The target is an outer membrane protein from the Rhizobium/Agrobacterium group, or possibly one domain of it. The site spans several neighbouring strands and the helix at the start of its chain.

Target sequence: MKKLLLASVFAVVGAMNVHAADFGGAYVGGDIGYSTADDVKGFDGGITAGYGVEMGKWYIGGELGGGLSKADGNDIEKKYYYTGAARLGYKATDKVLAYGVLGLEGAKFDNGPSSANDWGYRYGVGVETFVKDNVTVRGQIDYVDWQGEKGLPGEGEWRTSLGVAYHF

The starting design is a helical minibinder of 63 residues: DELEEAAEEALEDFVDAVENSDDPIERLLAFMDFMFAFFLYLMADDDDEPEYLELYREYRRAR

Backbone model:
């Protein structure tokens, strides 16, 4: 069921009309990153999908994402994650967007004999630039303020990531 | 479940906005509605689904 709904999202986004060199509209992409929360650290990678609008030099959009993590430490492992966030930005040039990120992240953590889902507030900043008419790359730094569920410590997580996206 | 149905309905509303509205803000808001419903669907388990569903419904009333 969750796989079917996710596949439906990609199919709908993929059916949209393509337009070039505009941060507004729909996009899909992927990223890889490295995160650390105290001793819990590791690489991760995932996919993203979003929609936004340009208003002059300003940008506002929403983004969904999800992926797999290899972060572990102190008998805690971060497994999979999913996120939803707003991006608020400014076009430094016609091809370069500087933006902030406000949102939520959920993830599954294992702590040895058990596992639990946790969620947290996500804050970030990043820069995204077109490298081709419909393709961007971005660098982003995020902080996730985890709320600490079911025996998990509520720690801050820093993540640095690189991503690419195709804009429709 | 009802959260999945809410997410599917919100996705359909987003598709409708893309196809039938010229207003990019309307399209964005519809996408954000879907984003929120889908996030709650992914977070929910059997015990807390009713709470998340009510949260989404209150969001929709205020939106």
């Amino acid at each position: 069921m969750k796989k079917l709904l996710l596949a439906s999202v990609f199919a709908v986004v993929g059916a949209m009309n393509v337009h070039a060199a505009d941060f507004g509209g729909a996009y899909v992409g992927g990223d890889i990153g490295y995160s650390t929360a105290d001793d819990v650290k590791g690489f991760d990678g995932g996919i993203t999908a979003g929609y936004g609008v340009e208003m002059g030099k300003w940008y506002i959009g929403g983004e969904l994402g999800g992926g797999l993590s290899k972060a572990d430490g102190n008998d805690i492992e971060k497994k999979y994650y999913y996120t939803g966030a707003a991006r608020l930005g400014y076009k430094a040039t016609d091809k370069v967007l500087a933006y902030g990120v406000l949102g939520l992240e959920g993830a599954k953590f294992d702590n040895g004999p058990s596992s639990a889902n946790d969620w947290g507030y996500r804050y970030g900043v990043g820069v995204e630039t077109f490298v081709k008419d419909n393709v961007t790359v971005r660098g982003q730094i995020d902080y996730v303020d985890w709320q600490g569920e079911k025996g998990l410590p509520g720690e801050g997580e820093w993540r640095t990531s690189l991503g690419v996206a195709y804009h429709f | 479940d009802e959260l999945e149905e809410a997410a599917e309905e919100a996705l359909e509303d987003f598709v409708d906005a893309v196809e039938n509205s010229d207003d990019p803000i309307e399209r964005l808001l519809a996408f954000m509605d879907f984003m929120f419903a889908f996030f709650l669907y992914l977070m929910a388990d059997d015990d807390d689904e009713p709470e998340y569903l009510e949260l989404y419904r209150e969001y929709r009333r205020a939106r």

All structures and binding changes here are computed, not measured in the lab. Each variant mutates the binder and is compared with the reference, the best design so far.

## Met43 to Gln

Does the Met43 to Gln variant exceed, retain or fall short of the starting design's predicted binding?

Result: It far exceeds it. The starting design has no reliable placement on the target. Now Gln43, in the binder's second helix, hydrogen-bonds to target Tyr82 and rests against Trp119, so its amide may help anchor the helix. This variant becomes the reference.

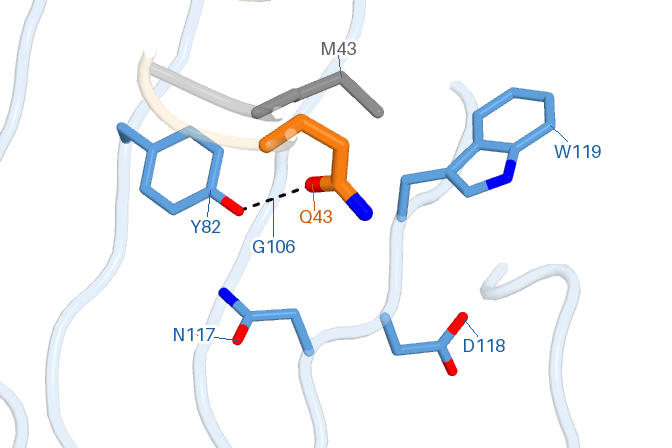
Met43 to Gln near target Tyr82 and Trp119, with the old side chain gray, the new one orange and target residues blue. In every panel, a dashed line is a polar contact in that particular model; the text goes by what most predictions agree on, which may be fewer bonds.

## Pro24 to Tyr and Phe31 to Val

Does predicted binding rise after Pro24 to Tyr and Phe31 to Val?

Result: No, it falls sharply. In the reference's second helix, Pro24 meets target Val53, while Phe31 covers target Gly50, Tyr51 and Gly62. The variant has no dependable pose, and either mutation could be responsible.

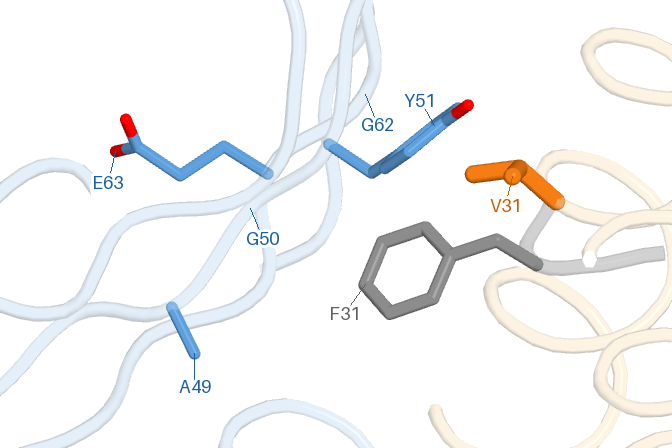
Phe31 to Val beside target Gly50, Tyr51 and Gly62.

## Val15 to Ile and Gln43 to Glu

Is the variant with Val15 to Ile and Gln43 to Glu predicted to be a poorer binder?

Result: Yes, a poorer binder. Ile15, in the first helix, still touches target Val12, and Glu43 keeps its links to target Tyr82 and Trp119. The new charge is a suspect, but this pairing cannot isolate it.

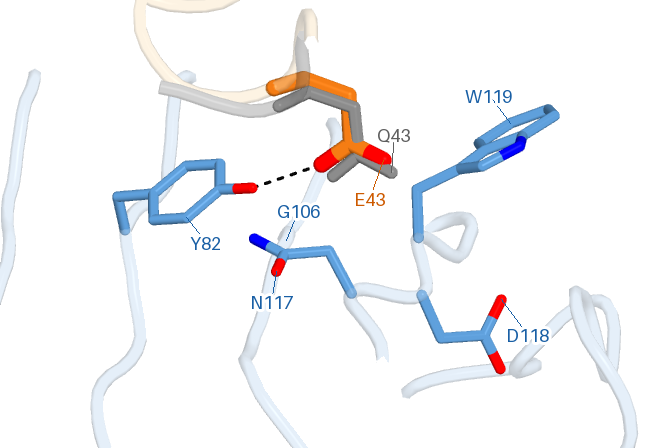
Gln43 to Glu beside target Tyr82 and Trp119.

## Leu42 to Ala

Which way, if any, does predicted binding move with Leu42 to Ala?

Result: Upward, and this variant becomes the reference. Alanine keeps leucine's contact with target Tyr82. Binder Glu4 reaches target Met1, and Phe31 replaces Phe38 against target Leu64, suggesting that the smaller side chain lets the second helix settle differently.

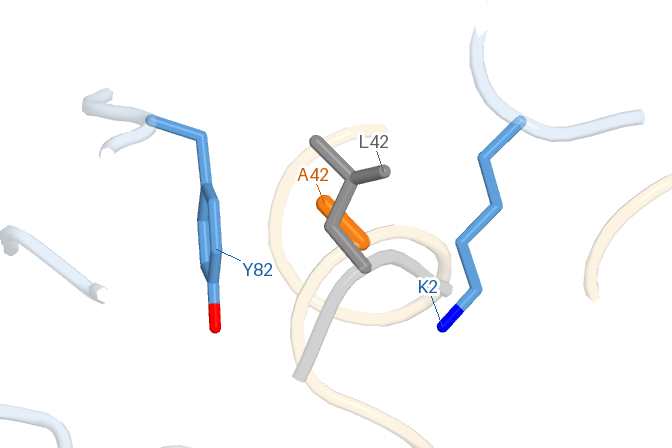
Leu42 to Ala near target Lys2 and Tyr82.

## Leu28 to Phe

Does Leu28 to Phe improve the modelled fit to the target?

Result: No, predicted binding worsens. From the second helix, leucine touches target Tyr51, Val53, Ile60 and Gly61. Phenylalanine loses Val53, perhaps because a flat ring fits this patch less well than a branched chain.

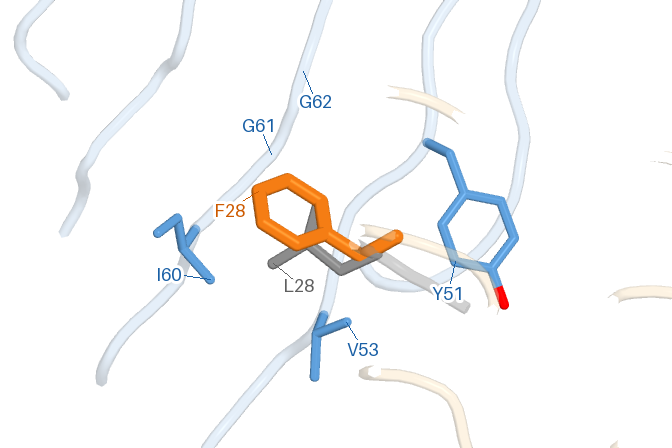
Leu28 to Phe among target Tyr51, Val53, Ile60 and Gly61.

## Gln43 to Glu

Is Gln43 to Glu alone expected to increase affinity?

Result: No, a decrease is expected. The hydrogen bond to target Tyr82 and the contact with Trp119 both survive. As the two side chains are similar in shape, the likely cost is a negative charge against these aromatic rings.

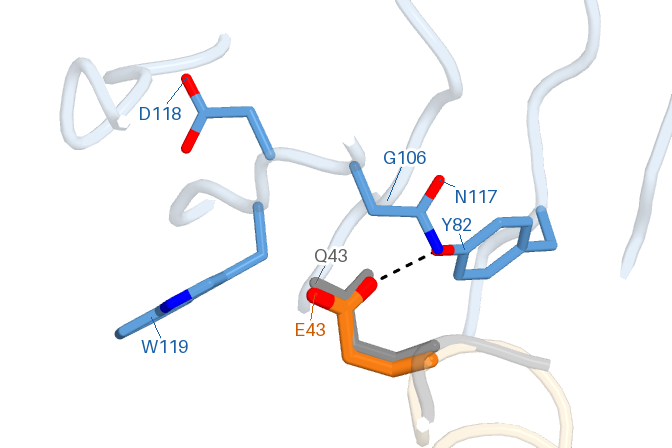
Gln43 to Glu next to target Tyr82, Asp118 and Trp119.

## Phe36 to Leu

Does the Phe36 to Leu variant exceed, retain or fall short of the reference's predicted binding?

Result: It retains it, and the reference stands. Phe36, in the second helix, only grazes target Leu104, and leucine makes no lasting contact. There seems to be little to lose here.

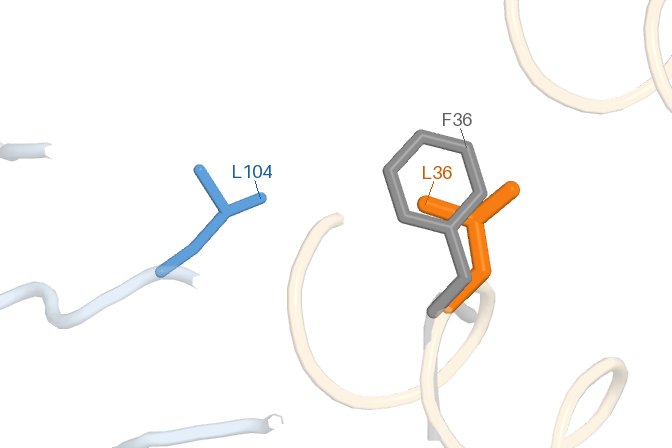
Phe36 to Leu near target Leu104.

## Val18 to Leu and Met35 to Gln

Does predicted binding rise after Val18 to Leu and Met35 to Gln?

Result: Yes, it rises, and both mutations are carried forward. The longer Leu18, in the first helix, keeps target Met16 and adds Tyr51. Gln35, in the second, stays against target Gly62 and Leu64, but trades methionine's packing against Glu63, Gly84 and Ala85 for hydrogen bonds to the backbone of Glu63 and Ala85. Either change could supply the gain.

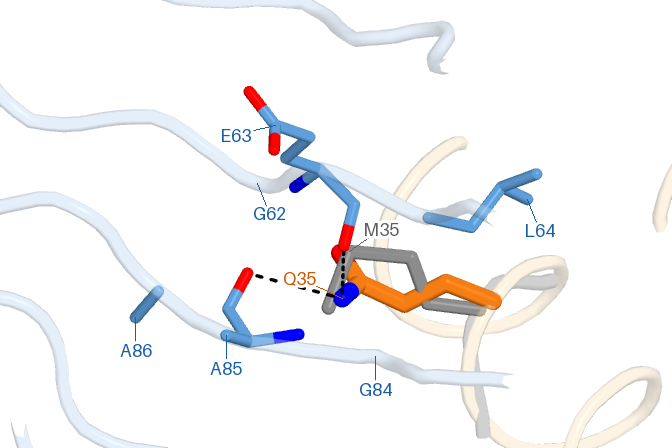
Met35 to Gln over target Gly62, Glu63, Leu64 and Ala85.

## Pro24 to Ala

Is the Pro24 to Ala variant predicted to be a poorer binder?

Result: No, an equivalent one, so proline stays. Both touch target Val53, suggesting that a small nonpolar side chain is enough.

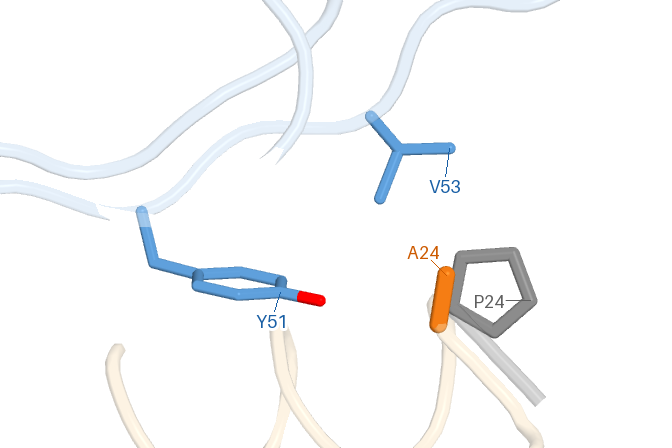
Pro24 to Ala near target Tyr51 and Val53.

## Pro24 to Trp

Which way, if any, does predicted binding move with Pro24 to Trp?

Result: Steeply downward. Tryptophan keeps target Val53 and adds Met55, but the binder's first helix loses contact with target Met1, Leu5 and Val12. The bulky ring may push the binder out of position.

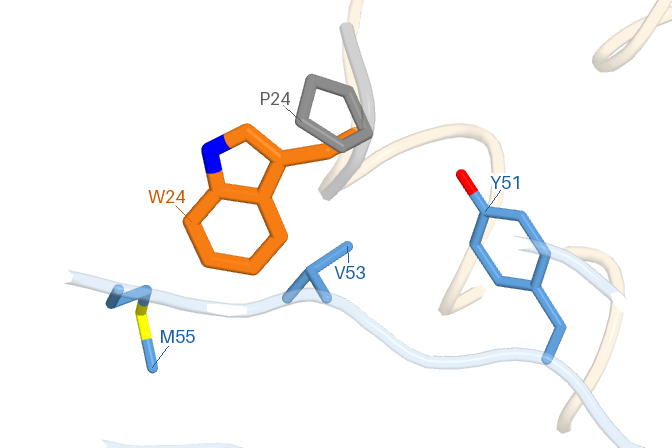
Pro24 to Trp near target Val53 and Met55.

## Arg27 to Lys

Does Arg27 to Lys improve the modelled fit?

Result: No, predicted binding is essentially unchanged, and arginine stays. Both long, positively charged side chains lie against target Tyr51 from the second helix, and apparently either will serve.

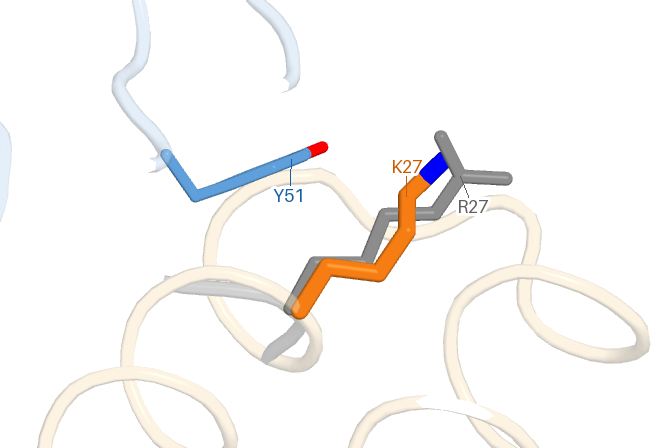
Arg27 to Lys beside target Tyr51.

## Phe31 to Asn

Is Phe31 to Asn expected to increase affinity?

Result: No, a large decrease is expected. Phe31 spreads across target Gly50, Tyr51, Gly62, Glu63 and Leu64, whereas the variant cannot be placed reliably. Glycines leave a flat, open strand surface, which probably suits a broad ring far better than a small polar group.

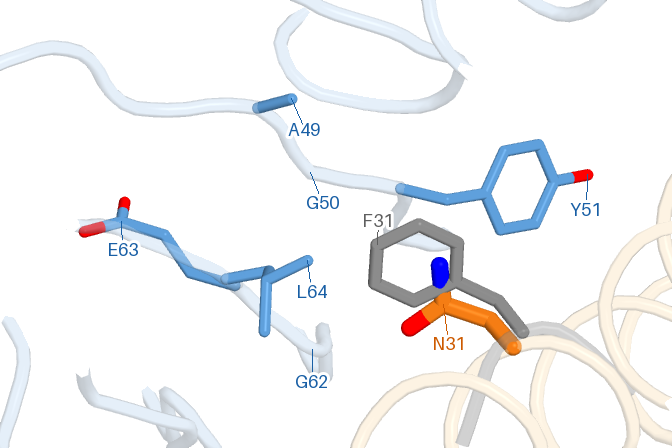
Phe31 to Asn over target Gly50, Tyr51, Gly62 and Leu64.

## Ala7 to Asp

Does the Ala7 to Asp variant exceed, retain or fall short of the reference's predicted binding?

Result: It exceeds it and becomes the reference. In the first helix, alanine brushes target Leu5 and aspartate brushes Leu4, which explains little. The benefit may be indirect: binder Phe31 gains target Ala49, Phe34 gains Ser8 and Phe38 gains Leu64, although some first-helix contacts disappear.

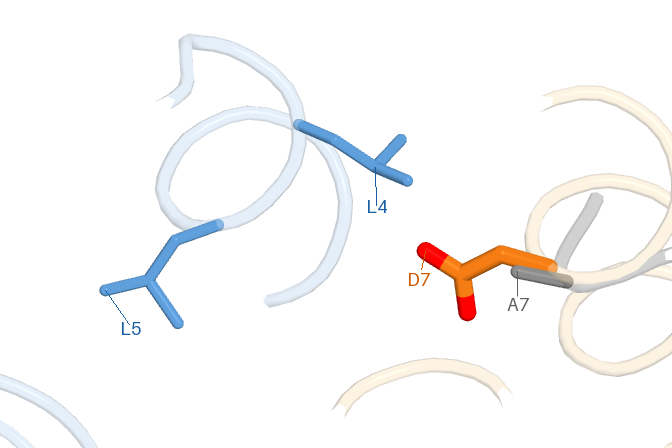
Ala7 to Asp near target Leu4 and Leu5.

## Arg27 to Trp and Phe34 to Val

Does predicted binding rise after Arg27 to Trp and Phe34 to Val?

Result: No, it falls sharply. In the reference, Arg27 meets target Tyr51, and Phe34, also in the second helix, bridges target Ser8 and Leu64. No credible pose remains, and added bulk cannot be separated from lost reach as the cause.

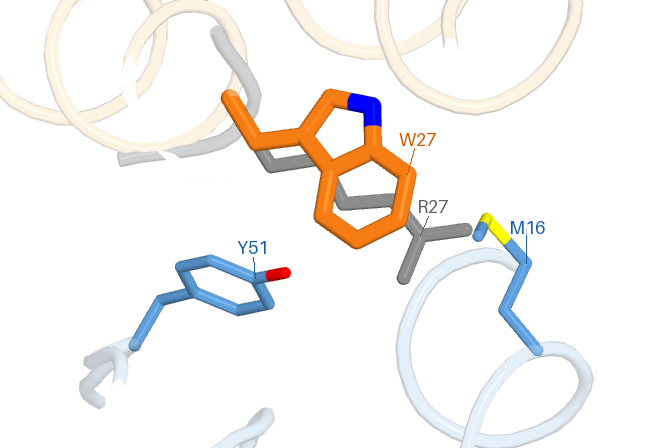
Arg27 to Trp near target Met16 and Tyr51.

## Phe34 to Ile

Is the Phe34 to Ile variant predicted to be a poorer binder?

Result: Yes, much poorer. Isoleucine loses target Ser8 and only skims Leu64, while binder Leu18, Phe31 and Phe38 also shed contacts. Being hydrophobic seems insufficient without the ring's reach between the target's helix and strand.

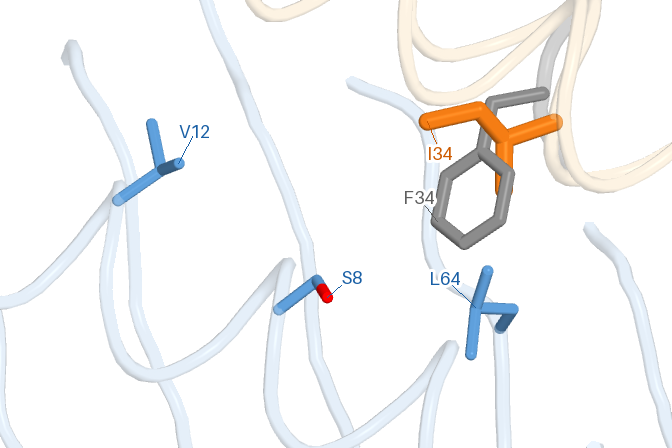
Phe34 to Ile between target Ser8 and Leu64.

## Leu11 to Phe

Which way, if any, does predicted binding move with Leu11 to Phe?

Result: Neither way, so leucine stays. This first-helix position exchanges target Ala11 for Leu5 and Val9, apparently an even trade of nonpolar contacts.

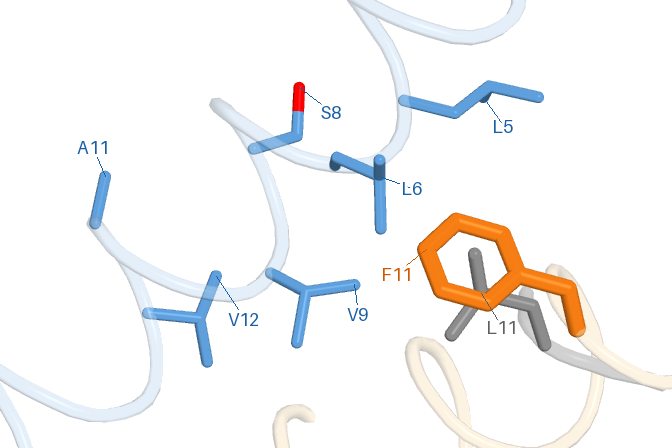
Leu11 to Phe near target Leu5, Val9 and Ala11.

## Gln35 to Ala

Does Gln35 to Ala improve the modelled fit?

Result: No, predicted binding is about the same, and glutamine stays. Alanine keeps target Leu64 but gives up Gly62 and the backbone hydrogen bonds to Glu63 and Ala85. Those bonds therefore seem dispensable.

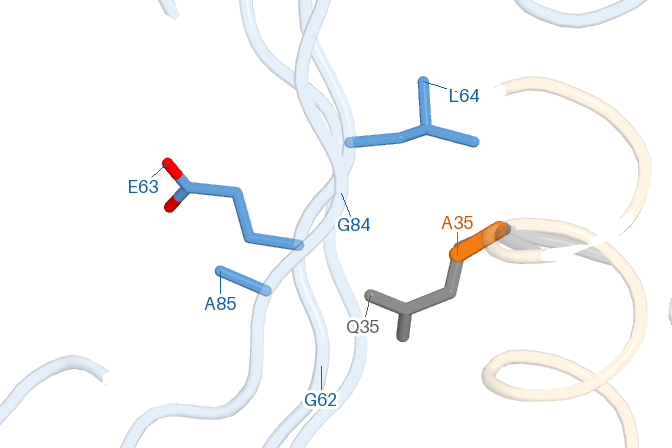
Gln35 to Ala over target Glu63, Leu64 and Ala85.

## Asp45 to Ala

Is Asp45 to Ala expected to increase affinity?

Result: No, a decrease is expected. Asp45, in a binder loop, has no persistent target contact, and alanine merely grazes target Tyr80. Binder Phe31, Phe34 and Tyr41 lose contacts, so the effect may be indirect, but its cause is unclear.

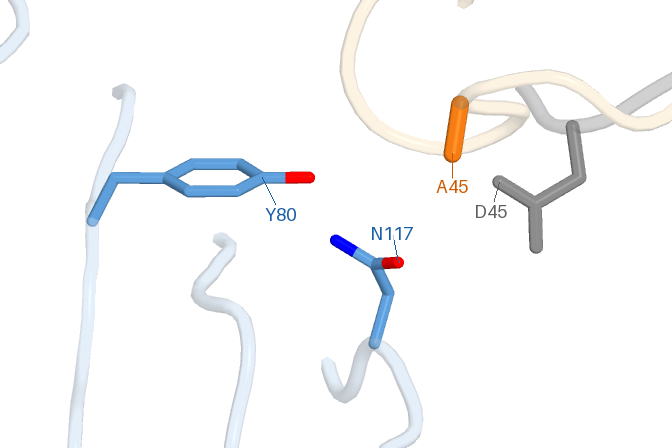
Asp45 to Ala near target Tyr80 and Asn117.

## Phe14 to Met

Does the Phe14 to Met variant exceed, retain or fall short of the reference's predicted binding?

Result: It falls far short. From the first helix, Phe14 links target Val12 and Tyr51. Methionine holds neither, and binder Phe38 and Phe39 lose contacts too. A rigid ring probably braces this junction better than a flexible chain.

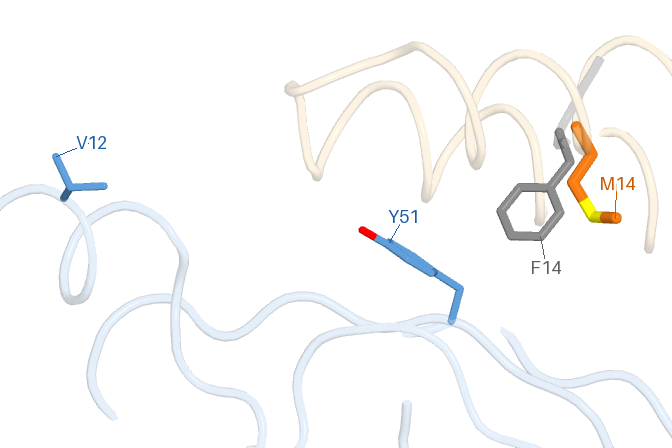
Phe14 to Met near target Val12 and Tyr51.

## What this target wants

The best design combines Ala7 to Asp, Val18 to Leu, Met35 to Gln, Leu42 to Ala and Met43 to Gln. It is predicted to bind far better than the starting design, with a confidently modelled interface.

Final sequence: DELEEADEEALEDFVDALENSDDPIERLLAFMDFQFAFFLYAQADDDDEPEYLELYREYRRAR

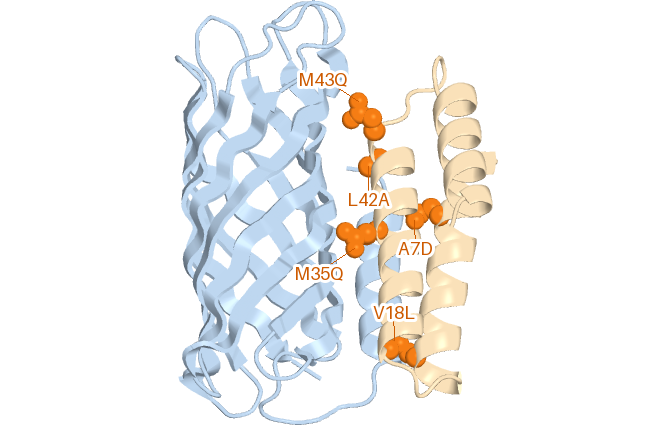
The final complex, with the target pale blue, the binder pale orange and the side chains that differ from the start as orange spheres.

The predictions favor an aromatic core, with binder Phe31 over the glycine-rich strands and Phe14 and Phe34 bridging the target's helix and strands. Binder Phe38 and Phe39 also make broad contacts, though neither is varied here. Around this core, they favor binder Leu28 against target Val53 and Ile60, a small Ala42 beside target Tyr82, and a neutral Gln43 hydrogen-bonded to that tyrosine. Binder Asp7 and Asp45 are preferred to alanine for less clear reasons, and Leu18 and Gln35 are supported only as a pair.

Binder positions 11, 27, 35 and 36 tolerate the single substitutions tried, and 24 accepts alanine. The predictions argue against removing the rings at 14, 31 or 34, adding bulky rings at 24 or 28, and placing a negative charge at 43.